A binder for this site on Single-minded 2, from Hemiptera, has to cover a surface made largely of β-strands, where methionine, valine and aromatic side chains lie among threonines and arginines. The chemical problem is to bury the greasy groups without crowding them or leaving their polar neighbours short of partners. Structures and outcomes here were all computed, and no statement about binding has been checked by experiment.

Target sequence: MFMFRASLDLKLIFLDARVSQLTGYEPQDLIEKTLYHYIHGNDIHNMRLSHHTLLLKGQVTTKYYRLLAKDGGWVWVQSYATIVHNSRSSRPHCIVSVNYVLR

Starting nanobody (VHH): QVQLQESGGGLVQAGGSLRLSCAASRSGVIIILMNWYRQPPGMQRELVATIDITGSTNYADSVKGRFTISRDRARNTVYLQMNSLKPEDTGVYYCNALIADLETLGAEKYWGQGTQVTVSS

Folding the sequences together gives this model.
Amino acid sequence: MFMFRASLDLKLIFLDARVSQLTGYEPQDLIEKTLYHYIHGNDIHNMRLSHHTLLLKGQVTTKYYRLLAKDGGWVWVQSYATIVHNSRSSRPHCIVSVNYVLR
Amino acid sequence: QVQLQESGGGLVQAGGSLRLSCAASRSGVIIILMNWYRQPPGMQRELVATIDITGSTNYADSVKGRFTISRDRARNTVYLQMNSLKPEDTGVYYCNALIADLETLGAEKYWGQGTQVTVSS
């Protein structure tokens, strides 16, 4: 499993180093990219529904979705995500996600 | 580091109730997924109940309708309400949690040390 932080539109801010073992990407390869770029086209609709639920309810458990690996293959992922509030700022909150890779 | 502490175990007669608690040791963490396991005497550890980040729950068939898992997000605590206890429910109960740590920017699974539940007939 690996953790990431993202903006509310799922632009990646931080990824823990385990992402490299699980996907082949280094964290710096993914920073500032949208997560949607790496999601299999057939899984986009369910991911948009999960994203909407996350923004509305503050947390979501996704269905399994396929994430593009650096070698061109697909890895199956389920994510547990929550919105984290920054109590010291009026800025928008971020998304924290813990991601299980089921290869 | 984060630690999980179970409490609420004890000796109870069949038909009685107990409420177990599992608490994370510090702030700055988010419980993503919490499981209760039990280990009956001389048997393997078995999954009893699960609660996820959304509050969605699942139960082993042997405890459905008698046990209720719940969470208090503000206290970083998960509970197991155990009603209509049977001698077969005797064992050591462990909490297991997937925790996102906002200070170390990582996520790990943690185990509690366990709490004994004994149901006498």

Numbering runs sequentially along each chain and follows no antibody scheme. In the starting model, the binder's CDR1 lay against the target's Tyr80, Thr82 and Val98, and CDR2 covered the stretch from Gln59 to Thr61. CDR3 reached the target's Met1, Phe14, Arg18, Val96 and Val98. All substitutions were in the binder, and each mutant was built on and compared with the reference, the best design up to that point.

## Thr54Asp

Thr54Asp replaced a CDR2 threonine that rested against the target's Gln59, Val60 and Thr61. The change was predicted to be severely damaging, and no reliable complex emerged. Aspartate lacks threonine's methyl group and carries a charge that is costly to shield from water, which probably suited this partly nonpolar patch badly.

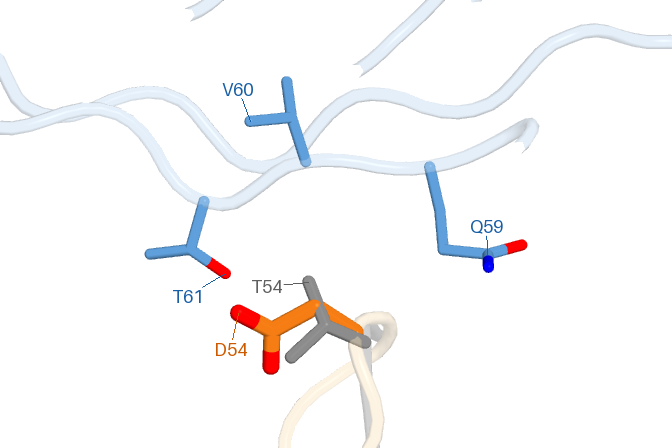
Thr54Asp is overlaid on the earlier pose by target Gln59, Val60 and Thr61, with the old side chain gray, the new one orange and target residues blue. Dashes in these pictures mark polar contacts in a single prediction; the text follows the consensus of the predictions, so the two can differ.

## Leu33Gly and Leu98Phe

Leu33Gly removed a CDR1 side chain that grazed the target's Tyr80, while Leu98Phe enlarged a CDR3 residue lying on target Met1 and Val98. This mutant scored far below the reference and could not be placed with confidence. Glycine may have loosened CDR1, or the ring may have fitted poorly, but the pair could not separate these possibilities.

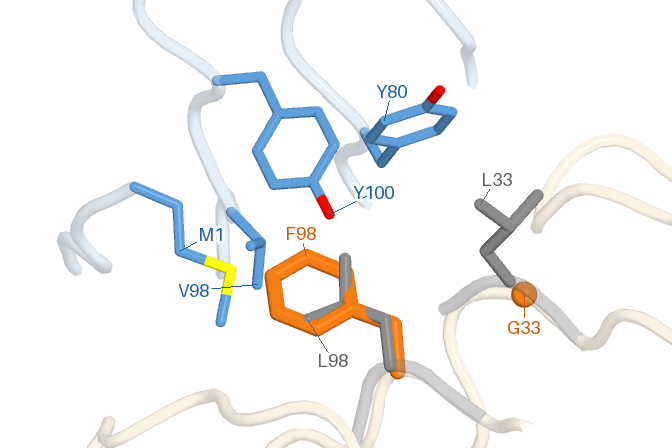
Leu33Gly and Leu98Phe are overlaid on the earlier pose near target Met1, Tyr80, Val98 and Tyr100.

## Glu108Asp

In CDR3, Glu108Asp shortened the side chain that formed a salt bridge with the target's Arg18. The substitution was predicted to be tolerated, with no gain, and was not kept. Asp108 lost the bridge and only brushed target Met1. The ion pair therefore seemed to contribute little, perhaps because water competed for both charges.

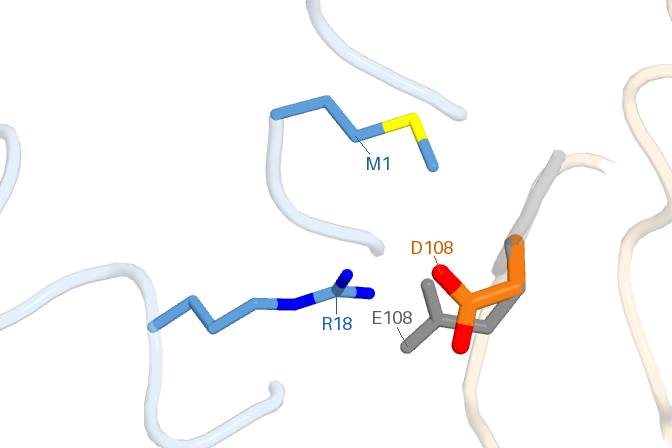
Glu108Asp is shown with target Met1 and Arg18.

## Lys109Tyr

Lys109Tyr put an aromatic ring in place of a CDR3 lysine in marginal contact with the target's Met1 and Tyr100. The modelled interaction became much weaker, leaving no dependable pose. Such faint contacts did not explain the loss, although the lysine's flexibility or charge may have mattered to the loop.

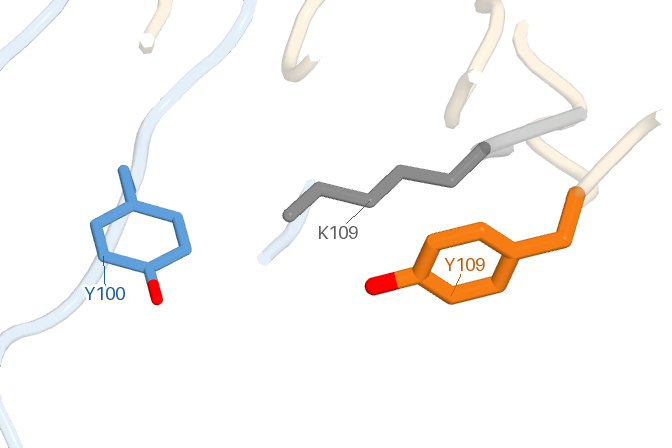
Lys109Tyr is shown beside target Tyr100.

## Ala100Ile

The binder's Ala100, in CDR3, lightly touched the target's Met3, Val96 and Val98, and Ala100Ile offered these residues more hydrocarbon. The mutant was predicted to bind far worse, and its placement was uncertain. The alanine probably occupied a gap too shallow for a branched side chain, however well the chemistry matched.

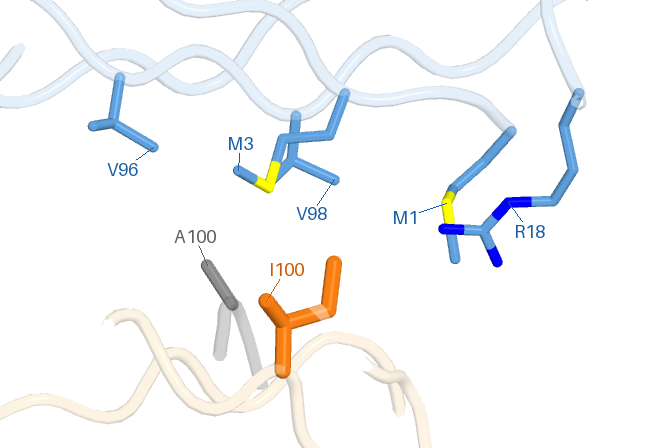
Ala100Ile is shown among target Met1, Met3, Arg18, Val96 and Val98.

## Ile53Trp and Asp101Phe

Ile53Trp enlarged a CDR2 residue nestled against the target's Gln59, Tyr80 and Thr82. Alongside it, Asp101Phe replaced a CDR3 acid that just reached target Met3. Together they scored far below the reference, with no credible binding geometry. Tryptophan may have overfilled an already occupied space, though losing the aspartate could also have disturbed CDR3.

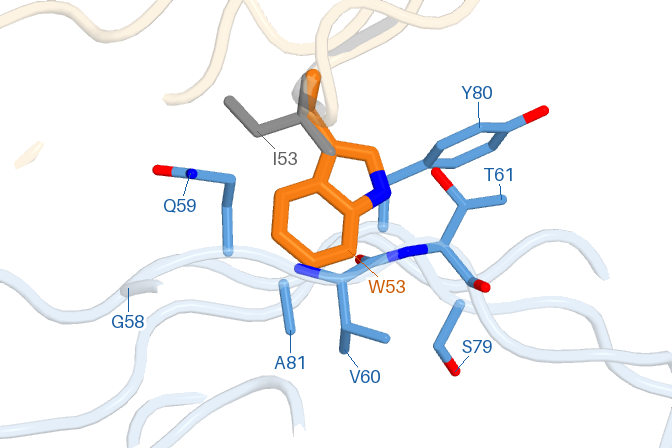
Ile53Trp is overlaid on the earlier pose near target Gln59, Val60, Thr61 and Tyr80.

## Ile30Leu

Ile30Leu moved the branch point of a CDR1 side chain that leaned on the target's Thr82. The predicted damage was large, and the model no longer settled on a pose. Since the two residues share size and hydrophobicity, shape was the likely cause: isoleucine's branch next to the backbone may have set the packing or the loop's conformation.

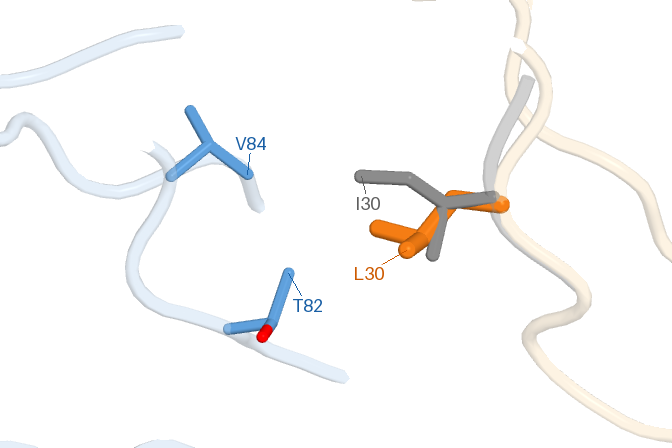
Ile30Leu is shown with target Thr82 and Val84.

## Leu33Tyr and Gly106Lys

Leu33Tyr and Gly106Lys changed two residues with only glancing contacts, in CDR1 to the target's Tyr80 and in CDR3 to its Met3. The mutant scored about level with the reference, which stayed in place.

Neither new side chain touched the target consistently, and the binder shifted. Its Ile30 moved from target Thr82 to Tyr80, its Arg73 also met Tyr80, and its Ile53 reached target Tyr100. Meanwhile, binder Ile32 left Tyr80, and Asp52 lost its hydrogen bond to target Thr61. The gains and losses apparently cancelled.

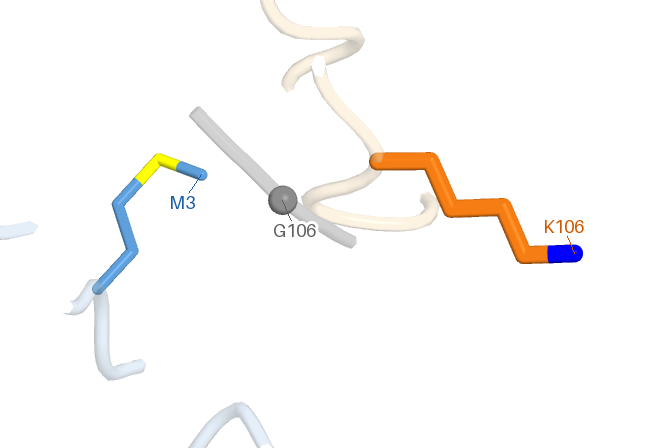
Gly106Lys is shown near target Met3.

## Asp52Thr and Ile53Glu

Asp52Thr altered the CDR2 residue hydrogen-bonded to the target's Thr61, and Ile53Glu put an acid where isoleucine met target Gln59, Tyr80 and Thr82. Predicted binding was much worse, and no trustworthy complex formed. Moving the charge along by one residue may have both broken the hydrogen bond and spoiled a nonpolar contact, but neither substitution was tested alone.

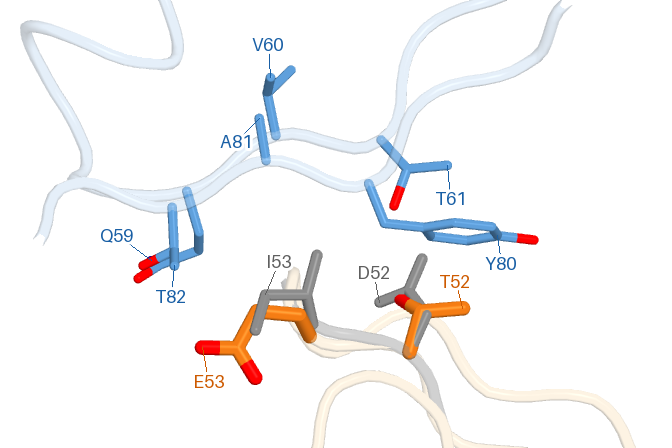
Asp52Thr and Ile53Glu are overlaid on the earlier pose near target Gln59, Thr61, Tyr80 and Thr82.

## Ala107Lys

Ala107Lys lengthened a CDR3 residue that sat on the target's Val98 and hydrogen-bonded through its backbone to target Arg18. The modelled interaction weakened sharply and lost any well-defined pose. With the backbone held so close to the target, there was probably little room for a long side chain, especially one bringing positive charge toward an arginine.

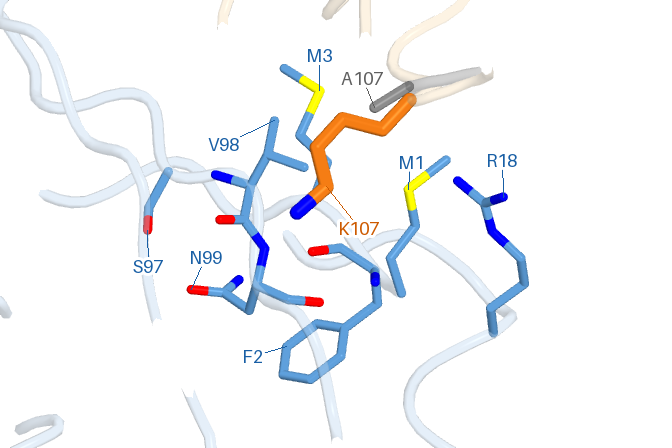
Ala107Lys is overlaid on the earlier pose among target Met1, Met3, Arg18 and Val98.

## Leu98Phe and Leu105Asn

Two CDR3 leucines changed together: Leu98Phe at the contact with the target's Met1 and Val98, and Leu105Asn at the contact with its Phe14. The pair was predicted to be advantageous, and this mutant became the reference.

Phe98 stayed on target Met1 and traded Val98 for Tyr100. Asn105 remained against target Phe14 while packing on and hydrogen-bonding to Arg5, which also bonded to the backbone of binder Leu102. Aromatic packing and the new polar network could each have helped. Because Phe98 was accommodated here, Leu33Gly became the likelier cause of the earlier paired loss.

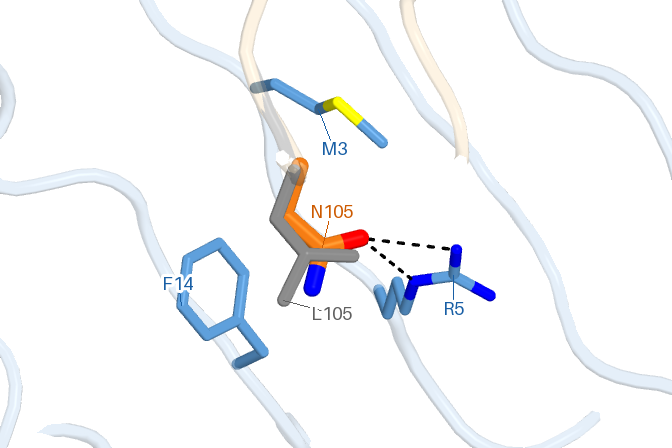
Leu105Asn is shown with target Met3, Arg5 and Phe14.

## Gly106Arg

Gly106Arg added a long, basic side chain where CDR3 had skimmed the target's Met3. The modelled interaction grew stronger, and the substitution was carried forward. Arg106 lay close to target Arg18, a pairing of like charges that did not readily explain the gain. Arginines can stack despite their charge, and replacing glycine can stiffen a loop, but both explanations remained conjecture.

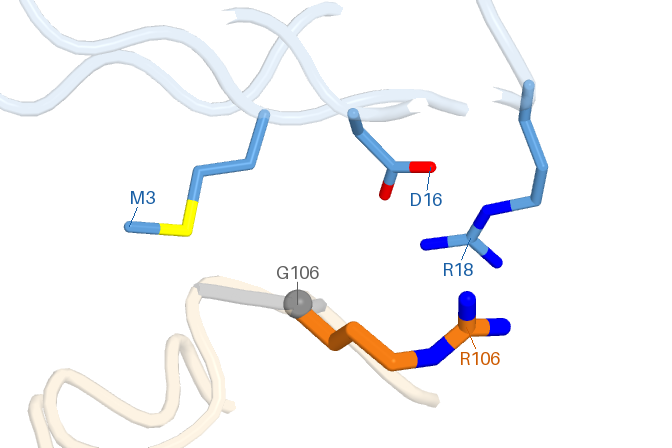
Gly106Arg is shown near target Met3, Asp16 and Arg18.

## Ile32Val

Ile32Val trimmed one carbon from the CDR1 residue lying on the target's Tyr80 and Val98. It scored above the reference and took its place.

Val32 kept both contacts. Binder Leu33 and Phe98 now packed against target Tyr80, and Lys109 against target Met1, although Leu102 lost touch with target Val84. Removing a rigidly placed methyl group may have let the neighbouring side chains settle closer.

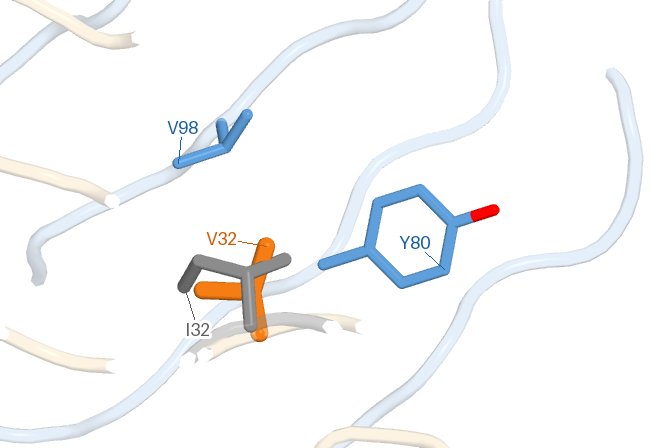
Ile32Val is shown against target Tyr80 and Val98.

## Ala107Arg

Ala107Arg replaced the CDR3 alanine, which by now lay against the target's Met1 and Val98 and retained its backbone bond to Arg18. The mutant was predicted to bind far worse and had no convincing pose. As with lysine, a long, positive side chain probably could not fit this tight spot. Neither mutant distinguished the cost of size from that of charge.

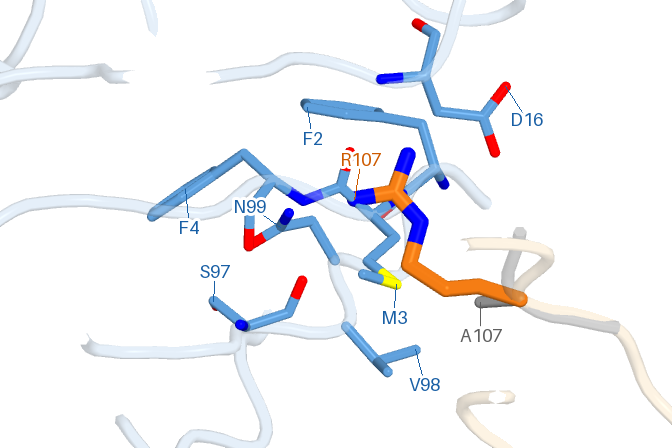
Ala107Arg is overlaid on the earlier pose near target Met3, Phe4, Asp16 and Val98.

## Val32Met

Val32Met put a longer, unbranched chain at the CDR1 contact with the target's Tyr80 and Val98. The predicted effect was neutral, so valine stayed. Met32 preserved both contacts and extended to target Ala81. Its flexibility probably let it adapt where isoleucine fitted less well, suggesting that shape counted here as well as volume.

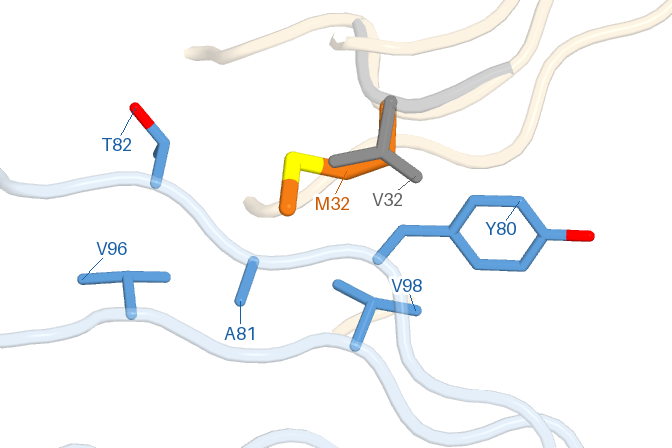
Val32Met is shown with target Tyr80, Ala81, Thr82, Val96 and Val98.

## Leu33Ile

Leu33Ile rearranged the CDR1 side chain that now rested on the target's Tyr80. The modelled interaction became weaker, and leucine was retained. Ile33 only grazed the tyrosine, and binder Lys109 lost its packing against target Met1. Branching nearer the backbone likely left less of the side chain within reach of the ring.

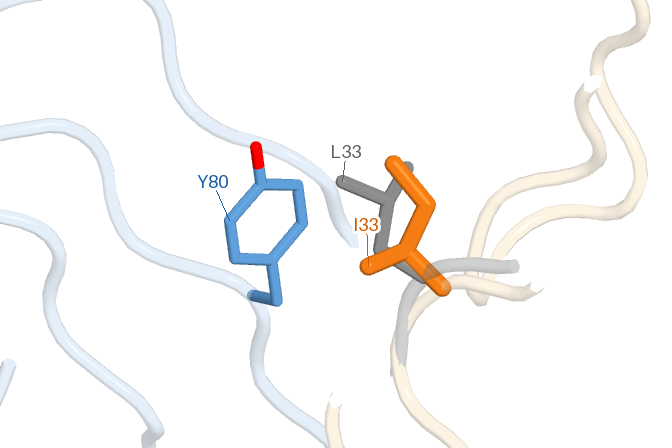
Leu33Ile is shown beside target Tyr80.

## Leu102Phe

Leu102Phe enlarged the CDR3 residue that lay on the target's Val96 and hydrogen-bonded through its backbone to Arg5. It scored below the reference. Phe102 packed against target Met3, Arg5 and Val96, but the backbone bond disappeared, as did the contact between binder Asn105 and target Met3. The ring seemed to gain surface by displacing better-fitting interactions.

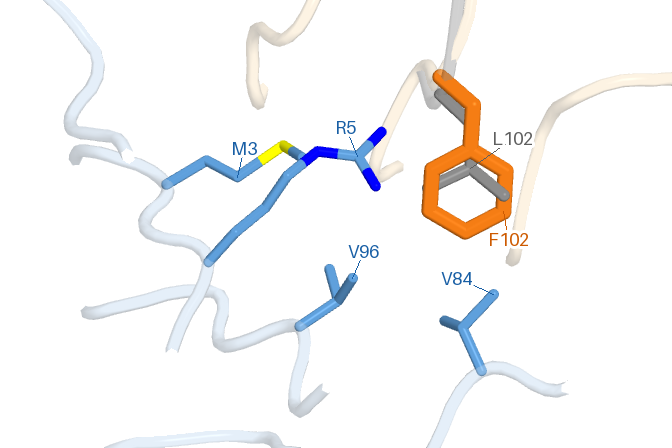
Leu102Phe is shown among target Met3, Arg5, Val84 and Val96.

## Val32Tyr and Leu33Phe

Val32Tyr and Leu33Phe placed adjacent rings in CDR1, where both old residues touched the target's Tyr80 and the valine also met its Val98. The combination was predicted to be heavily damaging.

Tyr32 spread over target Tyr80, Ala81, Thr82, Val96 and Val98 and hydrogen-bonded to the Val96 backbone. Phe33 met target Met1 and Tyr80, and binder Ile30 reached Val96. However, Phe98 lost target Tyr80 and Tyr100, and Arg106 moved away from target Arg18. The added bulk may have pushed CDR3 out of position, though neither ring could be blamed alone.

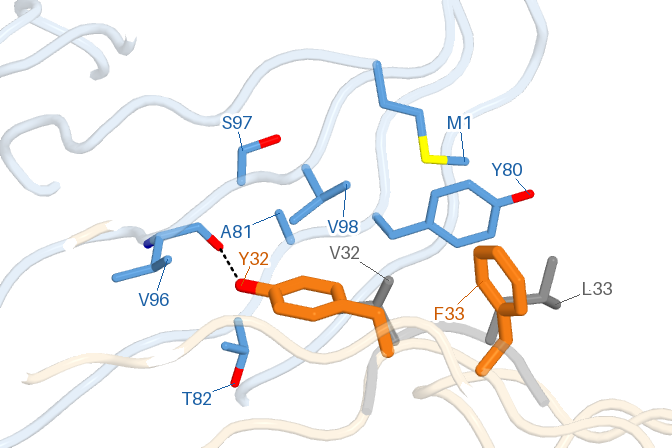
Val32Tyr and Leu33Phe are shown with target Met1, Tyr80, Thr82, Val96 and Val98.

## Asn105Leu

Asn105Leu restored the original CDR3 leucine in place of an asparagine that touched the target's Met3 and Phe14 and hydrogen-bonded to Arg5. The revertant was predicted to bind worse and was not adopted.

Leu105 kept the packing, but Arg5 lost its bonds to both this side chain and the binder's Leu102 backbone. New contacts from binder Ala107, with target Met3 and by a backbone bond to Asp16, did not compensate. This mutant isolated the benefit of asparagine, which probably came from securing Arg5.

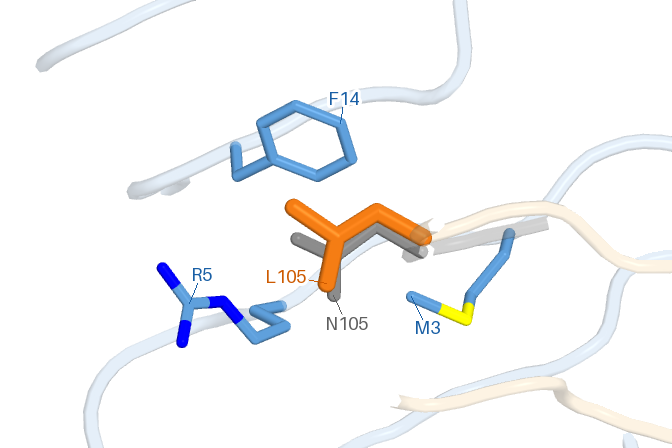
Asn105Leu is shown with target Met3, Arg5 and Phe14.

## The resulting design

The best design carried Ile32Val, Leu98Phe, Leu105Asn and Gly106Arg. It was predicted to bind far better than the starting nanobody, with a confidently modelled interface.

Final sequence: QVQLQESGGGLVQAGGSLRLSCAASRSGVIIVLMNWYRQPPGMQRELVATIDITGSTNYADSVKGRFTISRDRARNTVYLQMNSLKPEDTGVYYCNAFIADLETNRAEKYWGQGTQVTVSS

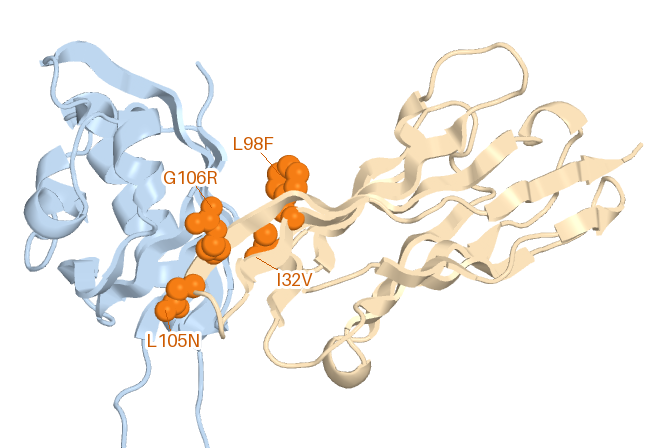
The whole final complex is shown with the target pale blue, the binder pale orange and the side chains that differ from the start as orange spheres.

## What the predictions favored

The predictions favored closely fitted nonpolar side chains over the target's Tyr80, Thr82 and Val98: binder Ile30, valine or methionine at 32, and Leu33. Binder Phe98 spanned target Met1, Tyr80 and Tyr100, although its own benefit was never isolated. Along target Gln59 to Thr61, no tested alternative matched the binder's Asp52, Ile53 and Thr54, with only the threonine changed alone.

In CDR3, the preferred arrangement gave target Arg5 hydrogen-bond partners in Asn105 and the Leu102 backbone. It kept alanine at binder positions 100 and 107, where space seemed scarce, and lysine rather than tyrosine at 109. Near target Arg18, arginine at 106 was favored over glycine for unclear reasons, while the salt bridge from Glu108 appeared dispensable.

The changes to avoid were an acid at 54, long basic residues at 107, added bulk at 100 or 102, paired rings at 32 and 33, and swaps between leucine and isoleucine at 30 or 33. Across this site, the predictions favored exact shape and satisfied polar groups over simply touching more of the target.